The starting design was a nanobody docked against an acidic helix and the adjoining loop and strand of CyaY, an iron-sulfur cluster assembly protein from Actinobacillus succinogenes. Every structure and binding outcome here came from prediction, not measurement.

Target: MNVAEFHQNIDQLWDSIEEQLEAQDADADCDRQGSVFTITFDDRSQIVVNKQEPLLELWLASRLGGLHFAWKNNDWVNGQGVRFWDALTEACQAHGEQVSFI

Starting nanobody: EVQLVESGGGLVQAGGSLRLFCAASGFSIGSMNVAWLRQAPGKRREWVAYISADGIILYADSVRDRFTISRDNAKNTVSLQMNSLKPEDTAIYFCAAREAPPPGSIRRILRFPHWGQGTQVTVSS

The predicted pose of the binder on its target:
């Protein structure tokens, strides 16, 4: 994955996050500023998803802690084999939204 | 005022098919983001399918490849074609809609403000 593919992939991933939140009757604000995508929930808690371009990594921070994902086999996966989408599902549940990302 | 009315529910044998309709009045369905959700007795309401005003379509894993959502702007309806029905698909099916948000750098995602009354689907074994 080159740098251009990295940005295009993550921009599409951010679009998908918004669509899946909307589709599943969630209540959240999404904001994009530079390399940072922030989901703010009704209780004002946040999930932060950001690009780490020097590493070509996708980073996720939530109430459950921080996770770092790399692009492998057409999916964002961390060092323990956890898919980003599954980690985001768990994080959203910890923030009070019952959304199952796919 | 947006109003949504579901129809097409009924009793069907496992393996059968049904087509649900969500008819809108008060607004054009073409400007709406529309979802189908369902609730079985004693269970939490769950999302089934979604179609955005821009034509983005999403399905829950449990129904992917069996259900098809579509929009008919001329009839002001959204439909859900349900094939290969299973007893676990038994539920009240609701359509819900929201006006597509204006473009911007911040995207507010709110609960659906408009819901139909629901239509019963019962799948017998």
């Amino acid at each position: 994955m080159n740098v251009a593919e990295f940005h295009q992939n993550i921009d599409q991933l951010w679009d998908s996050i918004e669509e899946q939140l909307e589709a599943q009757d969630a209540d959240a604000d999404c904001d994009r500023q530079g390399s940072v995508f922030t989901i703010t929930f009704d209780d004002r808690s946040q999930i932060v998803v950001n690009k780490q371009e020097p590493l070509l990594e996708l980073w996720l921070a939530s109430r459950l802690g921080g996770l770092h994902f790399a692009w492998k086999n057409n999916d964002w996966v961390n060092g323990q084999g956890v898919r980003f989408w599954d980690a985001l599902t768990e994080a959203c549940q910890a923030h009070g939204e019952q959304v199952s990302f796919i | 005022e947006v109003q949504l009315v579901e129809s097409g529910g009924g009793l069907v044998q496992a393996g059968g098919s049904l087509r649900l309709f969500c008819a809108a009045s008060g607004f054009s369905i073409g400007s709406m983001n529309v979802a189908w959700l369902r609730q079985a007795p004693g269970k939490r309401r769950e999302w089934v399918a979604y179609i955005s005003a821009d034509g983005i379509i999403l399905y829950a894993d449990s129904v992917r490849d069996r259900f098809t959502i579509s929009r008919d702007n001329a009839k002001n309806t959204v439909s859900l074609q349900m094939n290969s029905l299973k007893p676990e698909d038994t539920a009240i099916y609701f359509c819900a809609a929201r006006e597509a948000p204006p473009p911007g750098s911040i995207r507010r995602i709110l609960r659906f403000p408009h819901w139909g009354q629901g239509t019963q689907v019962t799948v017998s074994s």

Numbering runs sequentially along each chain, without an antibody scheme. Binder N33, Y50, I56, L58 and R98 covered the target helix around E19 and E22. In the framework, W47 lay against target A23 and Q24, and R45 paired with target D25. CDR3 ran along the strand, with backbone hydrogen bonds from R107 to target C30 and from I109 to target A28.

The first step, I56K+R98K+F112L, was predicted to stabilize the complex and became the parent sequence. In CDR2, K56 replaced a nonpolar contact with a salt bridge to target E19. In CDR3, K98 kept the bridge to target E22, while L112 held on to target D25 and also reached E22. The loop slipped by a residue too: R108 now bonded to target C30, L110 to A28 and I106 to R32. No single change could be credited.

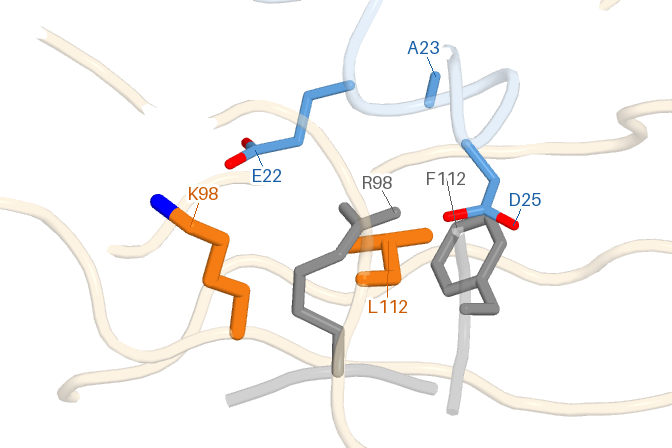
F112L and R98K beside target E22, A23 and D25, with old side chains gray, new ones orange and target residues blue. These views use one predicted model apiece and draw its polar contacts as dashes; only those that persist from model to model count as bonds in the text.

With K98N+I106N+L110I, the modelled interface deteriorated. N106 and I110 preserved their predecessors' contacts, but N98 offered target E22 only a hydrogen bond, making the lost charge a plausible cause.

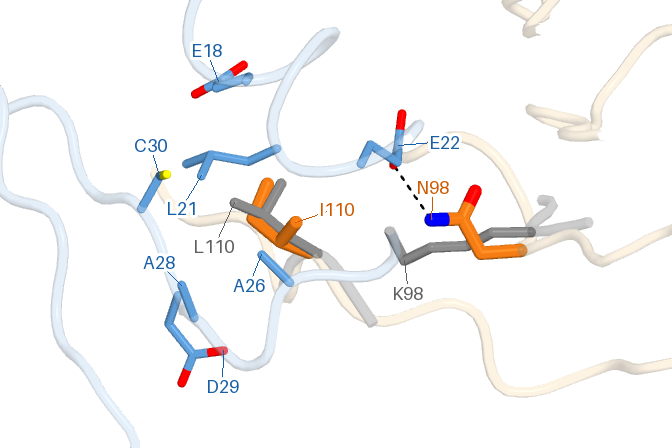
L110I and K98N near target E18, L21, E22 and A28.

L58T+R107Y was predicted to be harmless, though not an advance, so the parent stayed. T58 let go of target E19 and Q20, and Y107 traded a salt bridge to target D29 for a hydrogen bond and packing. Neither old interaction appeared essential here.

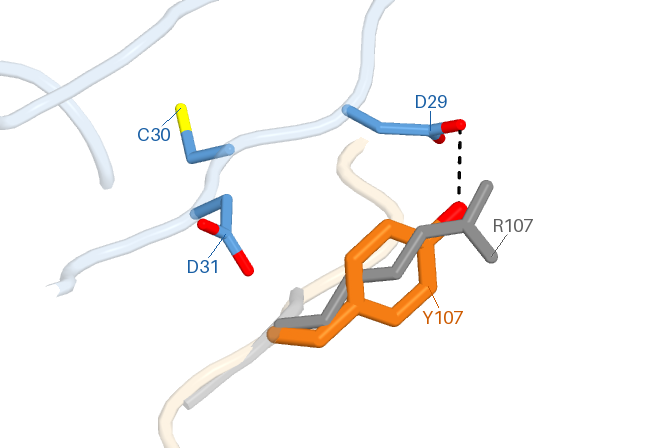
R107Y beside target D29, C30 and D31.

K98H+L112R was predicted to destabilize the complex severely. No reliable pose emerged, so there were no new contacts to inspect. Mostly neutral histidine may have served target E22 poorly, and arginine may not have fitted where leucine had packed.

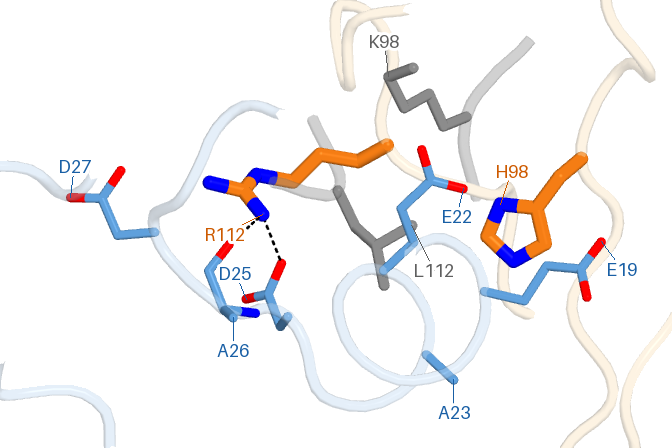
L112R and K98H with target E22, D25 and D27.

S28T+V34T+I106T slightly improved the modelled interface and was carried forward. Neither CDR1 position, 28 or 34, touched the target consistently, and T106 retained the backbone bond to target R32. Binder A35 drew back from target A23. These contacts did not explain the gain.

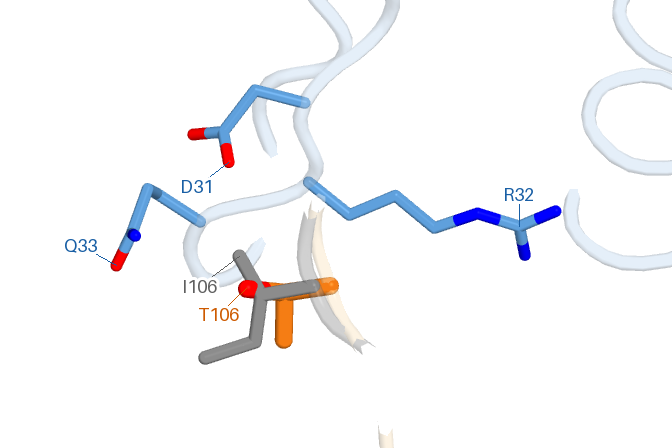
I106T next to target D31, R32 and Q33.

After L58S+Y59M, the modelled interface deteriorated sharply. S58 lost the packing against target E19 and Q20, while position 59 only grazed target I102 either way. Since T58 had shed the same packing harmlessly, that loss alone was an incomplete explanation.

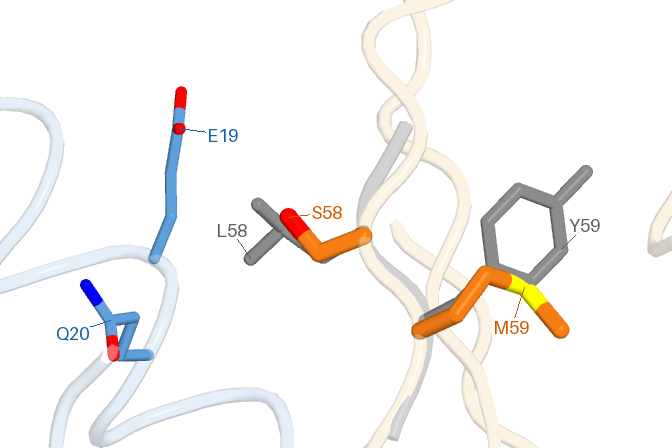
L58S and Y59M with target E19 and Q20.

R108Y+L112F was predicted to be very harmful. Y108 kept the backbone bond to target C30 and hydrogen-bonded to E22, but could not replace arginine's salt bridges to target E18 and E22. F112 lost its backbone bond to target D25. Removing a positive charge from this acidic patch probably contributed.

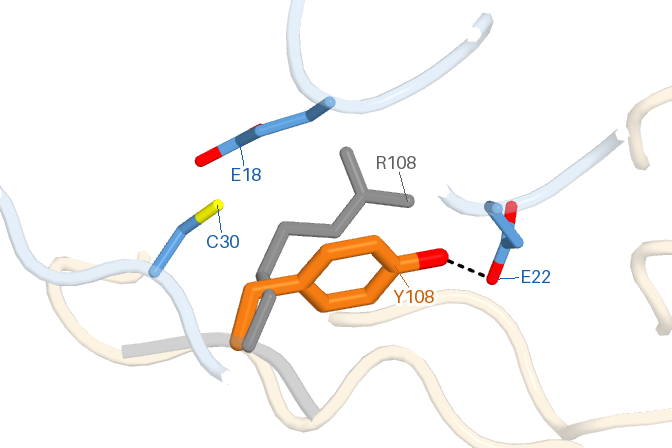
R108Y facing target E18, E22 and C30.

The prediction for K56R+L112F was a less stable complex. R56 still paired with target E19, and F112 kept leucine's contacts while adding target A23. Elsewhere, R107 lost its bridge to target D29 and L110 its contact with target E18, so the larger ring may have disturbed CDR3.

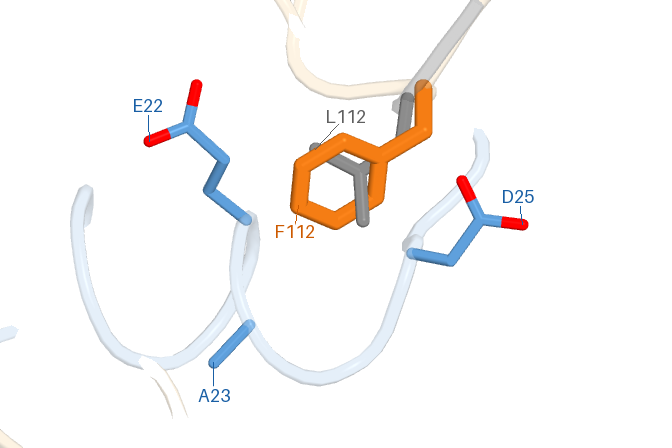
L112F beside target E22, A23 and D25.

Y50K+R107Y+R108H was predicted to be strongly destabilizing, and the nanobody could not be placed with confidence. In the parent, Y50 lay across target E19, E22 and A23, and both arginines formed salt bridges. Y107 had been tolerated earlier, which pointed toward the other changes.

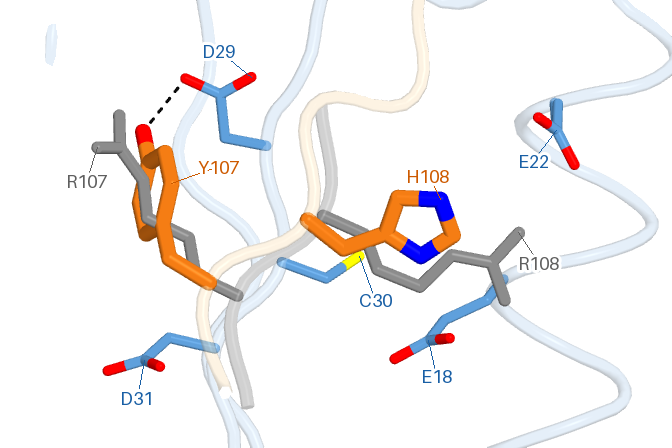
R108H and R107Y with target E18, E22 and D29.

K56H+R107Y+L112P also came out as very harmful in the prediction, leaving no trustworthy pose. It removed the charged partners of target E19 and D29. Proline also lacks a backbone NH, which may have prevented position 112 from bonding to target D25.

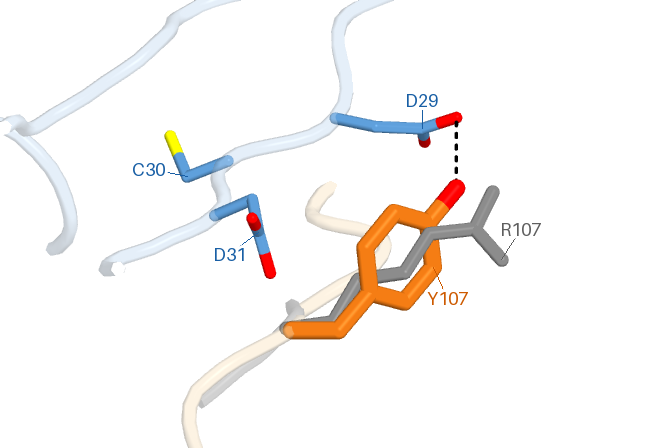
R107Y alongside target D29, C30 and D31.

The modelled interface deteriorated greatly with K56N+L110E+R111M. The nanobody adopted a different pose, with E110 against target Q12, L13 and W85, and positions 56 and 111 no longer bridged to target E19 and D27. Removing positive charges while adding a negative one likely made the original acidic site unfavorable.

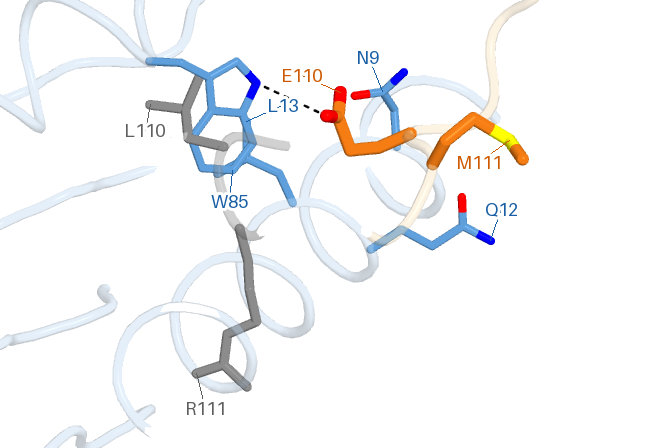
L110E and R111M near target Q12, L13 and W85, with the old binder laid onto the new pose.

N33H+A35F+L110W was predicted to destabilize the complex badly, and no dependable binding mode was found. Previously, N33 had hydrogen-bonded to target E22, A35 had sat near target A23, and L110 had nestled between helix and strand. Enlarging all three may have crowded the interface.

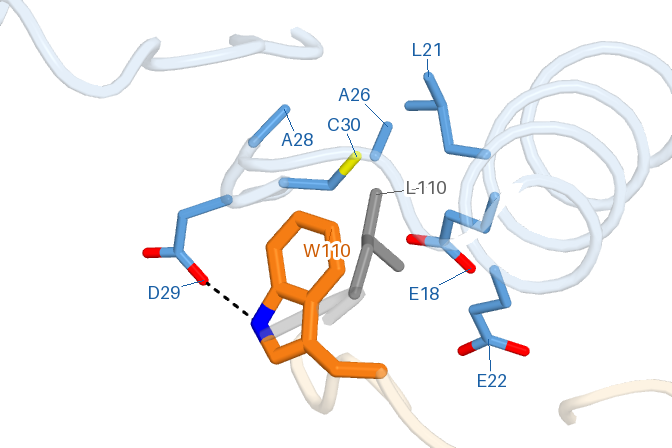
L110W with target E18, L21, E22, A28 and C30.

For A35F+Y50N+R107I, the predicted harm was again large, with the pose left uncertain. The step removed Y50's ring from the helix and R107's charge from beside target D29. It shared F35 with the preceding step, which cast suspicion on bulk there without isolating it.

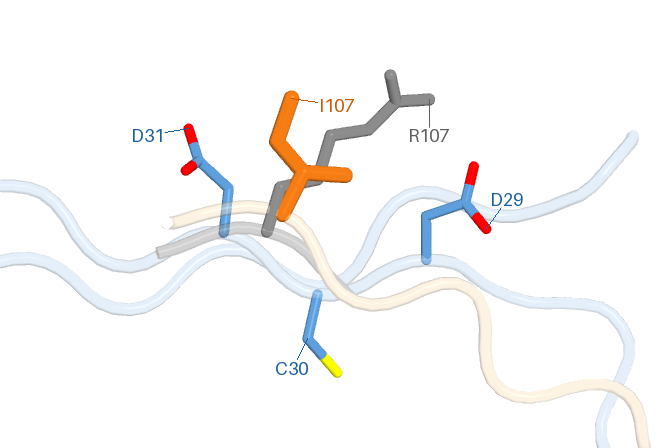
R107I near target D29, C30 and D31.

T106R+L110A left the modelled interface about as good as before and was not kept. R106 added a salt bridge to target D31 and a hydrogen bond to Q33. A110 gave up much of leucine's packing but touched target L21 and A26 and kept the backbone bond to A28. Either the effects cancelled or leucine's bulk was dispensable.

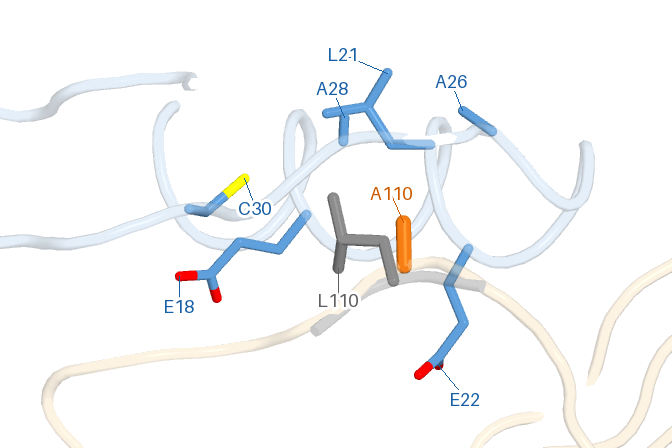
L110A among target E18, L21, A26 and A28.

T106Q+I109Y+L110N was predicted to be harmful. Q106 kept its backbone bond, Y109 leaned on target D29, and N110 exchanged some packing for another hydrogen bond to the target A28 backbone. R107 switched from target D29 to D31. The contacts offered no clear culprit.

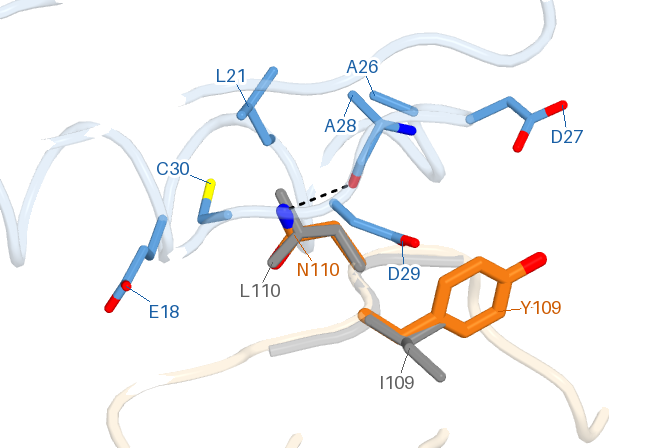
L110N and I109Y beside target L21, A28 and D29.

K56D+R111N+L112N was predicted to destabilize the complex heavily, and no credible pose remained. D56 put a negative charge where lysine had paired with target E19, so repulsion was likely. The asparagines also removed the charge that had bridged to target D27 and the leucine that had rested on target E22 and D25.

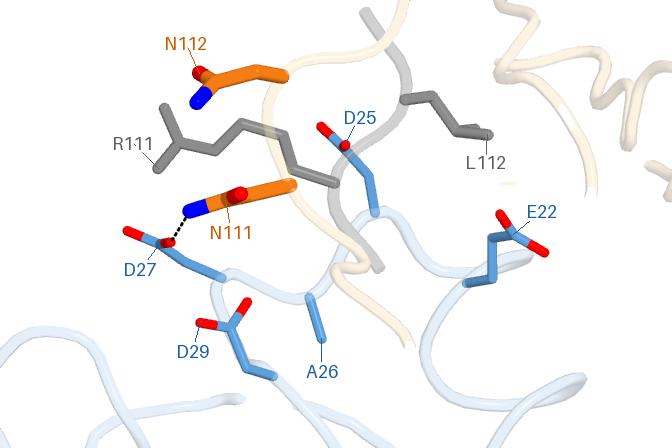
R111N and L112N near target E22, D25, A26 and D27.

With I109S+L110S, the modelled interface improved, giving a new parent sequence. Position 109 remained marginal to the interface. S110 rested against target L21 and A26, kept the backbone pairing with A28 and added a side-chain hydrogen bond to that residue's backbone. Asparagine had bonded similarly, so serine's smaller size may have mattered, as may the change at 109.

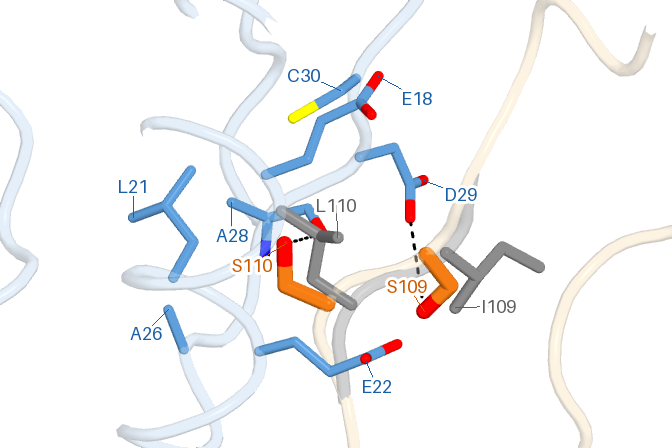
L110S and I109S beside target L21, A26, A28 and D29.

S110A+L112Y was predicted to destabilize the complex markedly. A110 lost serine's extra hydrogen bond to target A28. Y112 kept its hold on target D25 and bonded to the E22 backbone, but R111 lost its backbone pairing with target A26 and Y50 lifted off target E19. Alanine had been tolerated at 110, whereas every step putting an aromatic ring at 112 had fared worse, making tyrosine a suspect alongside the missing hydroxyl.

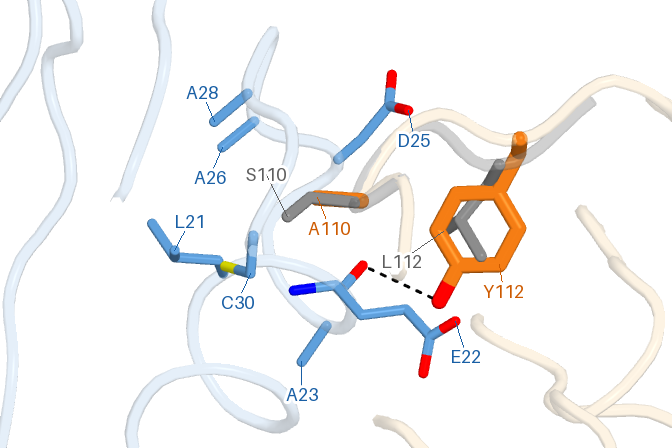
S110A and L112Y with target L21, E22, D25, A26 and A28.

K56H+T106I was predicted to be harmless but no help, and the parent sequence was retained. H56 replaced lysine's salt bridges to target D15 and E19 with a hydrogen bond and packing against E19, which may have compensated. I106 made the same backbone bond to target R32 as threonine.

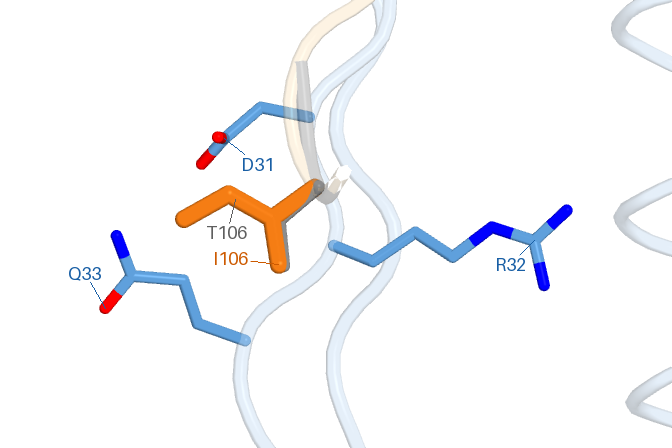
T106I next to target D31, R32 and Q33.

The best design overall came from the I109S+L110S step. It carried S28T+V34T+I56K+R98K+I106T+I109S+L110S+F112L relative to the start, and its interface was confidently modelled and predicted to be far better.

Final nanobody: EVQLVESGGGLVQAGGSLRLFCAASGFTIGSMNTAWLRQAPGKRREWVAYISADGKILYADSVRDRFTISRDNAKNTVSLQMNSLKPEDTAIYFCAAKEAPPPGSTRRSSRLPHWGQGTQVTVSS

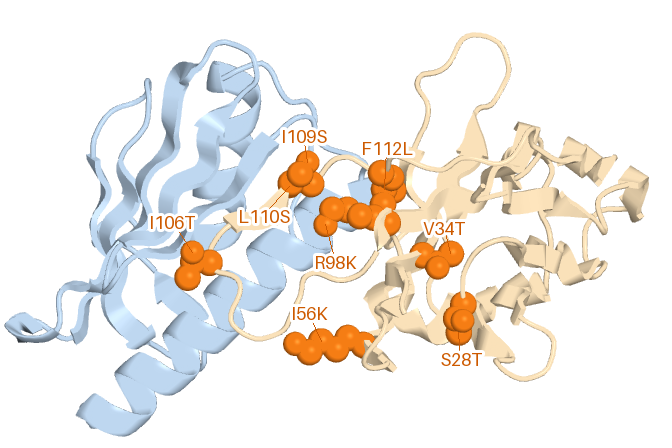
The whole final complex, with the target pale blue, the binder pale orange and side chains that differ from the start as orange spheres.

The predictions favored a binder that met this acidic surface with positive charge: K98 at target E22, R108 at target E18 and E22, and R111 at target D27 and D29. K56 and R107 added salt bridges, though histidine and tyrosine, respectively, were each tolerated in one combination. N33, W47, Y50 and L58 covered the target helix, R45 paired with target D25, and CDR3 followed the target's loop and strand through backbone bonds at binder positions 106, 108, 110 and 111. Position 106 accepted varied side chains, while the preferred combination had small serines at 109 and 110 and leucine at 112.

The predictions disfavored acidic residues at binder positions 56 or 110, loss of charge at 98, 108 or 111, replacement of Y50, aromatic bulk at 35, 110 or 112, and proline or a polar side chain at 112. Every step combined changes, so these preferences for single positions remain inferences.